# Mutating a minibinder against a DUF1330 domain-containing protein

The target is a DUF1330 domain-containing protein from Acidobacteriota.

Target sequence: MAWKHSRSPWPRPRARAPATGATCRSIALKTQFDPDDSQFATLRGLDPDAPVAALNLFQFNDRARYAPGDEEYGTEAAEVSGQEAFQRYAASAGQVLADLGGHVAFTTMVDQVMIGPSDPPWHVAAIMVFPSRRAFIEMTMNPEFRAASRHRKAGLANHYQVHLNGAPWVEG

Starting binder sequence: SRRRSRRLRRYLDFQLREAERAVRAGDDENFNYIGFILSLAAESYKNSSPELRRLIREAVRRFRRIRRRRRRRQ

Predicted starting complex, target first:
């Protein structure tokens, strides 16, 4: 073997779809719609009384992608755009947020990614303001919010959520 | 307050019903997610009123019983 630099940098196994998934996790995250263990652990260590501003980036599916267990699956209700499906979630999520003392600071279209990867092609940015981290945790426990999550997962191709210090957003 | 305690009880009872469903369906991902949510609730309410803390402790005990039954079926 005389050529060390002639080796392909590409993964050897062609038949490993799970290896492709693992590669996505190590280089580009596979689509994630719920916090992972590490993200939950970090959240658990933070002050529950501190306000939170959740910065969201959303990429919609062209068409809604309801799962076999969803009541919409295989019905006319599933024959909508990704954005229409997401709107079903946003309506419920907005009400739950308000009931817990929070609000949406803004929702607006993304014109472009100016710095960073342009994939995913983000469509909408929103900031949800929680009066406390405990309120965010309560939202995740709310039955209506939990039921509405199927619409979010059906409507979104990708989702990023970053929690920011909420104090600038809740005080006048 | 009575309103906050009633809301928390409703939320916790829902999570526990969903945990039972997850075990019956073999839905390990959702079962583990519920466990993490309950852990977050326990930590976030540790300095709350005795009533709220009691609700959380009861929910955690109920979840642990479900988890033990789940392990026996495996």

All structures and binding outcomes here were predicted by computer, and none was measured in an assay.

## Glu43→Ser

Glu43, in the binder's second helix, formed a salt bridge with target Arg44. The Ser43 variant, modelled with the target, seemingly bound about as well as the starting design, which remained the template. Serine touched Arg44 and hydrogen-bonded to its backbone, perhaps offsetting the lost charge pair.

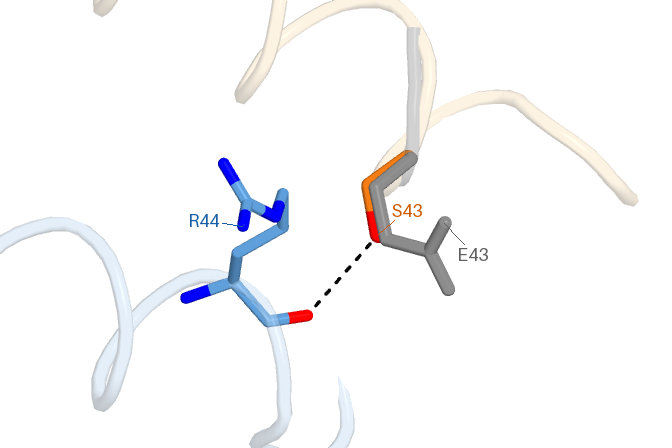
Glu43→Ser beside target Arg44, with the old side chain gray, the new one orange and the target's residues blue. Dashes in these pictures mark polar contacts in a single prediction; the discussion ignores those that don't recur across predictions.

## Leu40→Ala

Binder Leu40, also in helix 2, lay against target Phe40, Leu43, Arg44 and Ile137. With alanine there, the binder ranked above the template in predicted binding and replaced it. Ala40 reached only Phe40 and Ile137, while binder Tyr33 gained contact with target Pro35 and Glu43 lost its salt bridge. A smaller side chain may have let the helix settle more comfortably.

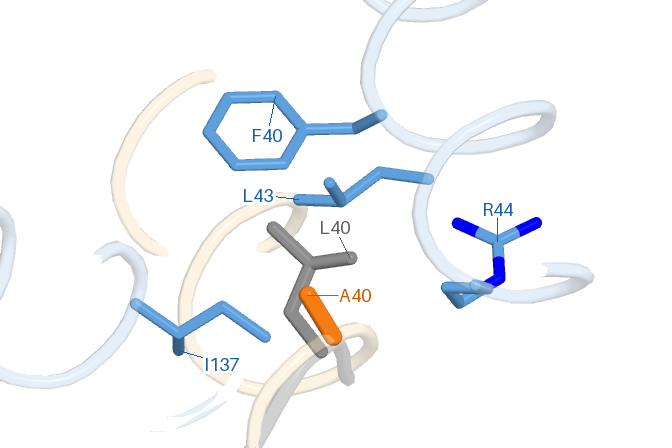
Leu40→Ala with target Phe40, Leu43, Arg44 and Ile137.

## Phe14→Leu

In the binder's first helix, Phe14 rested on target Pro143 and Arg146. The leucine mutant looked like a step backward in the model. Leu14 kept both partners, but binder Arg7, Leu12 and Asn30 lost contacts with target Leu100, Met141 and Arg146, respectively. The shorter, branched side chain may have fitted this surface less well.

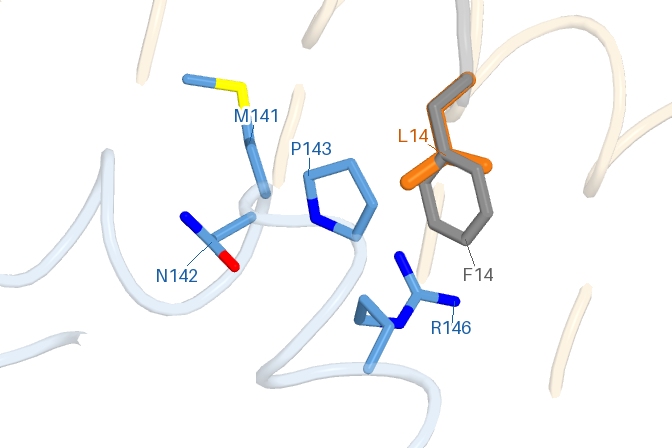
Phe14→Leu near target Pro143 and Arg146.

## Tyr11→Trp + Ala40→Leu

Tyr11, in binder helix 1, touched target Glu138, Met141, Asn142 and Pro143 and hydrogen-bonded to Asn142. Binder Ala40 touched target Phe40 and Ile137. This variant was predicted to be a far weaker binder, and the model could not place it reliably. Leucine had been accommodated in the starting design, which casts suspicion on the bulky tryptophan, but Trp11 was not tested alone.

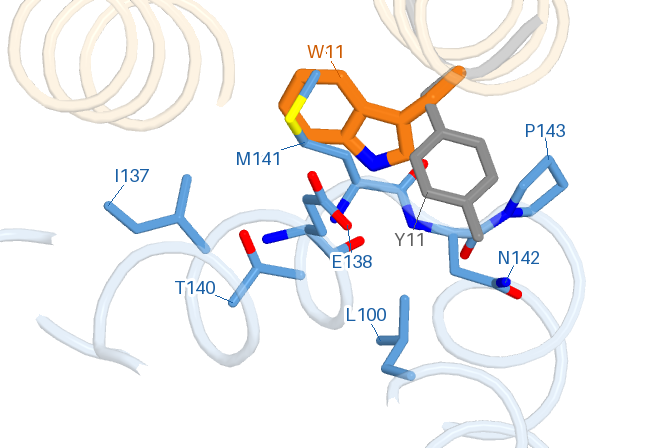
Tyr11→Trp, overlaid on the template's pose, near target Glu138, Met141, Asn142 and Pro143.

## Tyr45→Arg

Tyr45, in binder helix 2, lay against target Arg134 and Glu138 and hydrogen-bonded to the glutamate. With arginine, predicted binding fell far below the template's. No dependable binding geometry emerged. Although arginine could in principle pair with Glu138, it removed the aromatic ring and may have been repelled by Arg134.

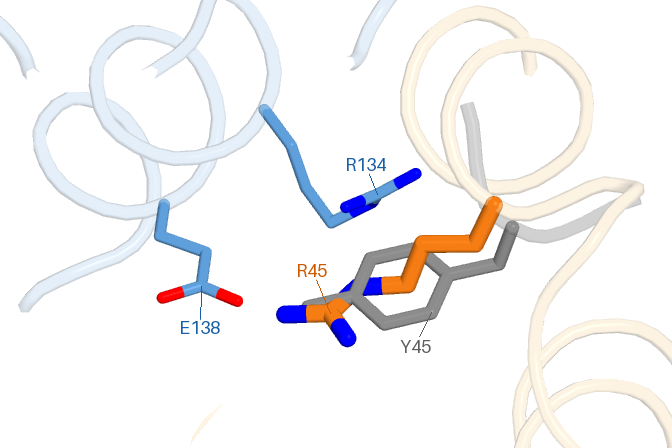
Tyr45→Arg, overlaid on the template's pose, with target Arg134 and Glu138.

## Arg7→Lys

Arg7, in binder helix 1, touched target Leu100 and formed a salt bridge with Glu138. The lysine mutant looked like a wash in the prediction and was not kept. Lys7 preserved the salt bridge but not the Leu100 contact, suggesting that the latter mattered little.

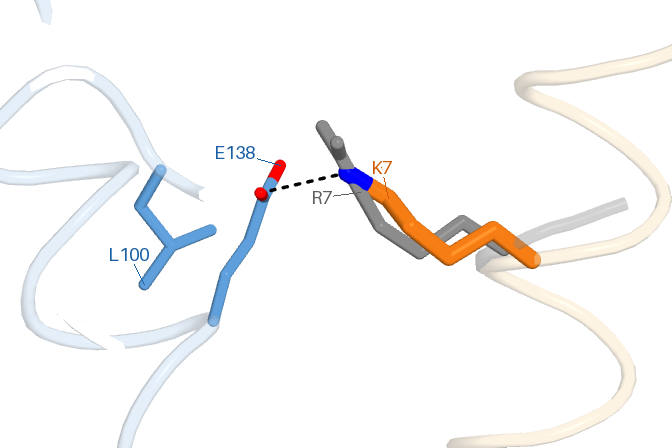
Arg7→Lys with target Leu100 and Glu138.

## Phe36→Asn

Phe36, in binder helix 2, sat against target Asp36, Asp37 and Phe40. Modelled in the complex, the Asn36 variant was seemingly a stronger binder, and it became the template. Asparagine still touched Phe40 and hydrogen-bonded to Asp37, as binder Asn32 now did too. A few packing contacts disappeared elsewhere, but an amide probably suited this acidic patch better than a hydrophobic ring.

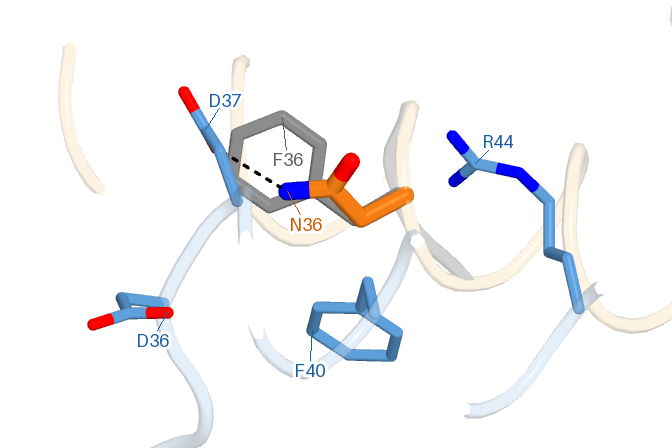
Phe36→Asn with target Asp36, Asp37, Phe40 and Arg44.

## Ser44→Trp + Tyr45→Asn

Binder Ser44 touched target Arg134 and hydrogen-bonded to it through the backbone, next to Tyr45 on target Arg134 and Glu138. With both mutations, the binder likely ranked below the template in affinity. Trp44 spread across target Leu43, Arg44, Pro48, Arg133, Arg134 and Ile137, whereas Asn45 only grazed Arg134. Binder Arg10 also lost its hold on target Pro143 and Glu144. Either mutation could have been responsible, and the tryptophan's broad contact did not rescue the pair.

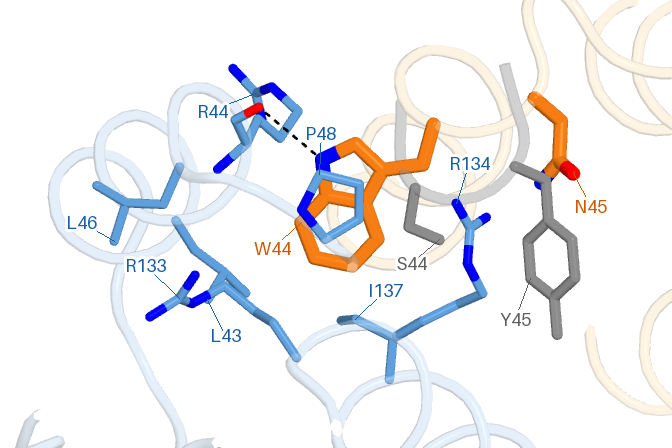
Ser44→Trp + Tyr45→Asn near target Leu43, Arg44, Pro48, Arg133, Arg134 and Ile137.

## Tyr11→Phe + Tyr33→Glu

Binder Tyr11 hydrogen-bonded to target Asn142, while Tyr33, in helix 2, lay against target Asp34, Phe40 and Arg146. The double mutant was a predicted step backward. Lacking a hydroxyl, Phe11 lost that hydrogen bond, along with the contact to target Glu138. Glu33 formed a salt bridge with Arg146, but left Phe40 and brought a negative charge close to Asp34. Either change could have cost affinity in the model.

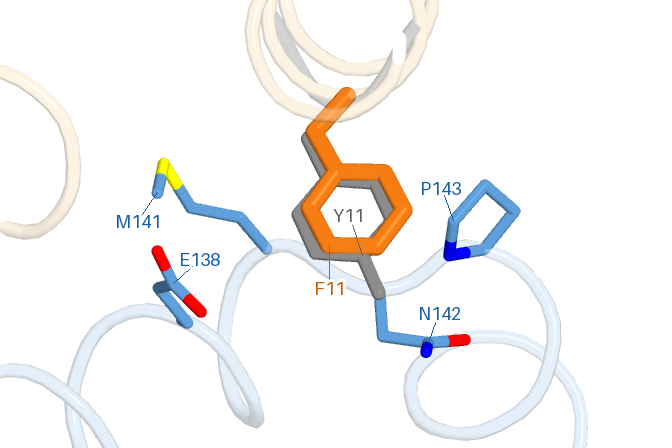
Tyr11→Phe with target Glu138, Met141, Asn142 and Pro143.

## Ser44→Gln

This mutation lengthened binder Ser44, which touched target Arg134, and left Tyr45 in place. The modelled variant was seemingly a weaker binder. Gln44 hydrogen-bonded to the backbone of target Leu43 and Leu46, but binder Tyr45 stopped packing against target Glu138, and Arg10 again lost Pro143 and Glu144. As may have happened with tryptophan, the extra bulk probably nudged the binder away from useful contacts.

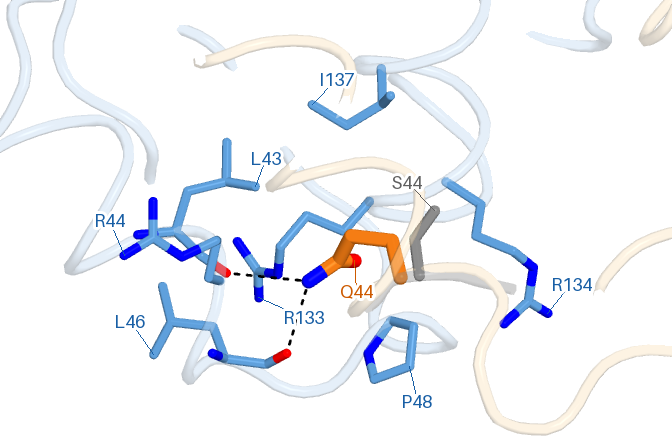
Ser44→Gln near target Leu43, Leu46, Pro48, Arg133 and Arg134.

## Ile37→Leu

Ile37, in binder helix 2, contacted target Phe40, Thr140 and Met141. With leucine, the binder ranked alongside the template in predicted affinity, so isoleucine stayed. Leu37 gave up Phe40 but kept Thr140 and Met141, suggesting that similar hydrophobic bulk was enough.

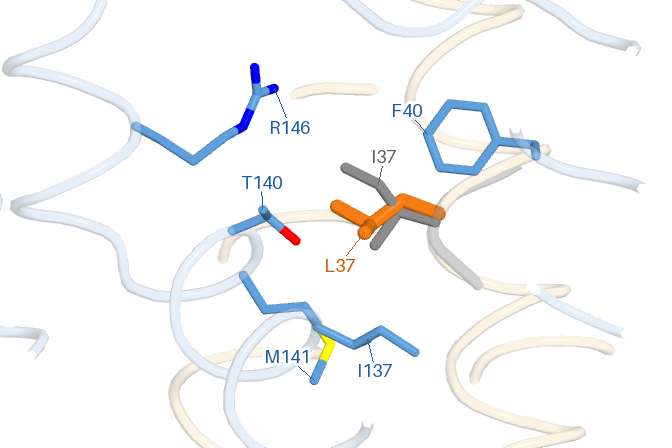
Ile37→Leu near target Phe40, Thr140 and Met141.

## Tyr11→Thr

Binder Tyr11, which spanned target Glu138, Met141, Asn142 and Pro143, was now mutated alone. The threonine mutant looked like a setback for predicted binding. Thr11 reached only Met141, and binder Arg10 lost its contacts with target Pro143 and Glu144. Threonine has a hydroxyl too, but was probably too short to replace tyrosine's ring or hydrogen bond.

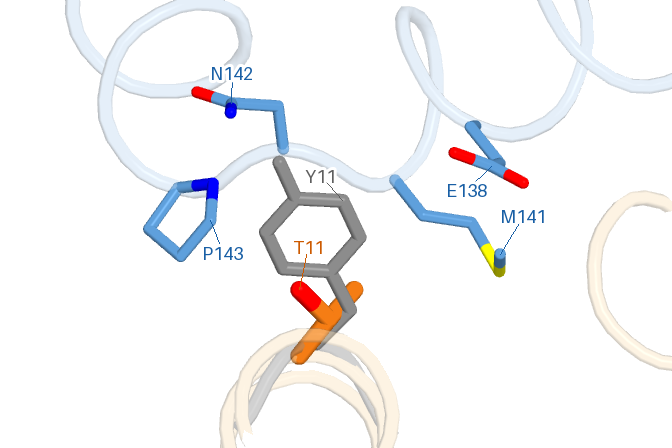
Tyr11→Thr with target Glu138, Met141, Asn142 and Pro143.

## Gln15→Ala

Gln15, in binder helix 1, touched target Met141 and hydrogen-bonded to its backbone and to Arg146. The modelled Ala15 variant was seemingly no different as a binder and was set aside. Alanine made no lasting contact, but binder Glu18 gained a salt bridge with Arg146, possibly compensating.

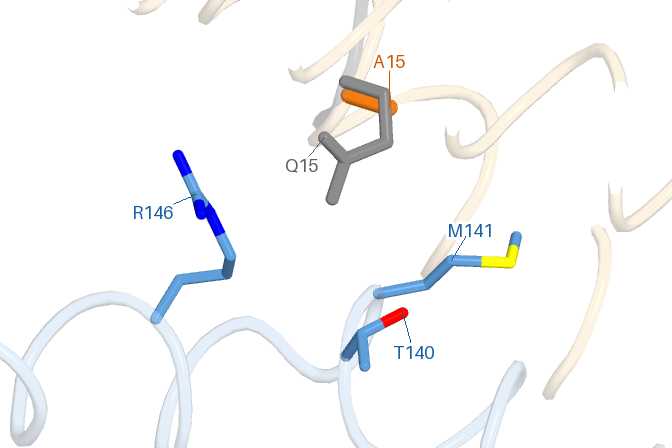
Gln15→Ala with target Thr140, Met141 and Arg146.

## Phe14→Met

This variant revisited binder Phe14, which lay on target Pro143 and Arg146. With methionine, predicted binding was level with the template's, and phenylalanine stayed. Met14 kept both partners, although binder Arg10 and Asn30 lost polar links to target Glu144 and Arg146. Leucine had kept the same partners on an earlier template, so the contacts did not explain the difference. Methionine's length and flexibility may have helped.

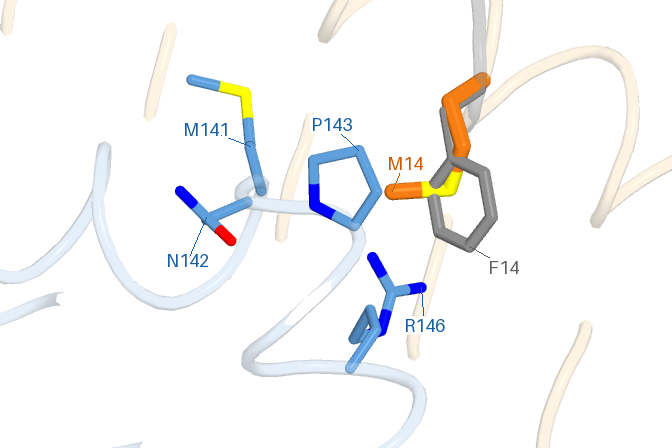
Phe14→Met near target Pro143 and Arg146.

## Gln15→Asn + Glu43→Ser

Binder Gln15 hydrogen-bonded to target Met141 and Arg146, while Glu43 touched target Arg44 without its original salt bridge. The double mutant looked like an improvement in the model and became the template. The shorter Asn15 preserved glutamine's hydrogen bonds, and Ser43 added one to the Arg44 backbone. Ser43 alone had made little difference, but in the starting design, so neither mutation could be credited separately.

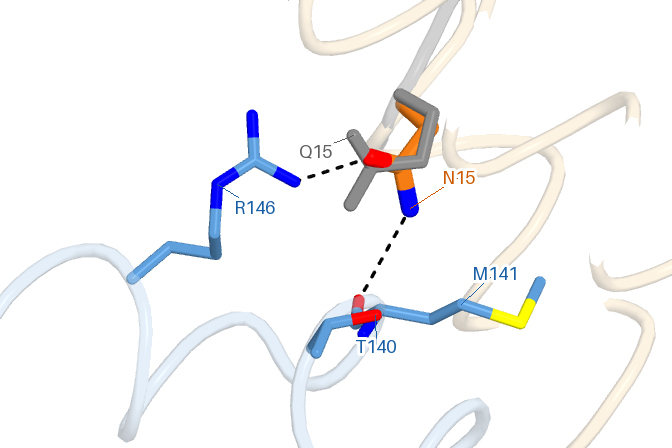
Gln15→Asn with target Thr140, Met141 and Arg146.

## Tyr33→His + Arg68→Glu

Binder Tyr33 touched target Asp34, Phe40 and Arg146, whereas Arg68, in helix 3, had no regular partner on the target. The modelled variant was seemingly neither stronger nor weaker, and the template was retained. His33 kept Asp34 and Phe40 but lost Arg146, and Glu68 stayed out of contact. A smaller ring apparently sufficed at position 33, at least in this pairing.

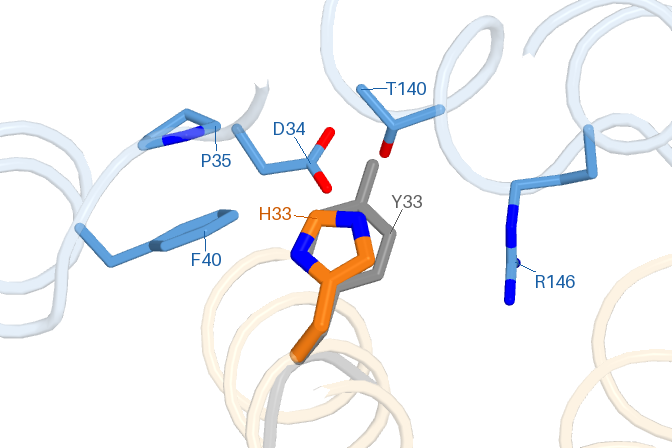
Tyr33→His near target Asp34, Phe40 and Arg146.

## The best design

The best design carried Gln15→Asn + Phe36→Asn + Leu40→Ala + Glu43→Ser. Its predicted binding was far better than the starting design's, and its interface was modelled with confidence.

Final binder sequence: SRRRSRRLRRYLDFNLREAERAVRAGDDENFNYIGNILSAAASSYKNSSPELRRLIREAVRRFRRIRRRRRRRQ

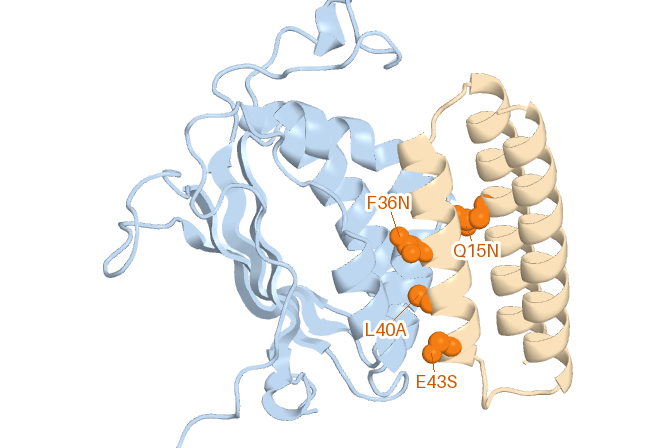
The final complex, with the target pale blue, the binder pale orange and the side chains that differ from the start as orange spheres.

## What this target wants from a binder

The predictions favored keeping two binder tyrosines: Tyr11 across target Glu138 and Met141 to Pro143, and Tyr45 against target Arg134 and Glu138. Each combined ring packing with a hydrogen bond, and every variant that replaced either fared worse.

Elsewhere on the binder, they favored small side chains at positions 40 and 44, and asparagine at 36, facing target Asp37. Asn15 and Ser43, both bonded to the target's backbone, helped as a pair. Arginine or lysine served at position 7, opposite target Glu138. Hydrophobic packing accepted phenylalanine or methionine at 14 and isoleucine or leucine at 37, while tyrosine or histidine appeared adequate at 33.

The predictions argued against leucine at 14 or 40, a hydrophobic ring at 36, extra bulk at 44 and arginine at 45. More contact was no guarantee of better predicted binding, and every mutation carried forward made a side chain smaller.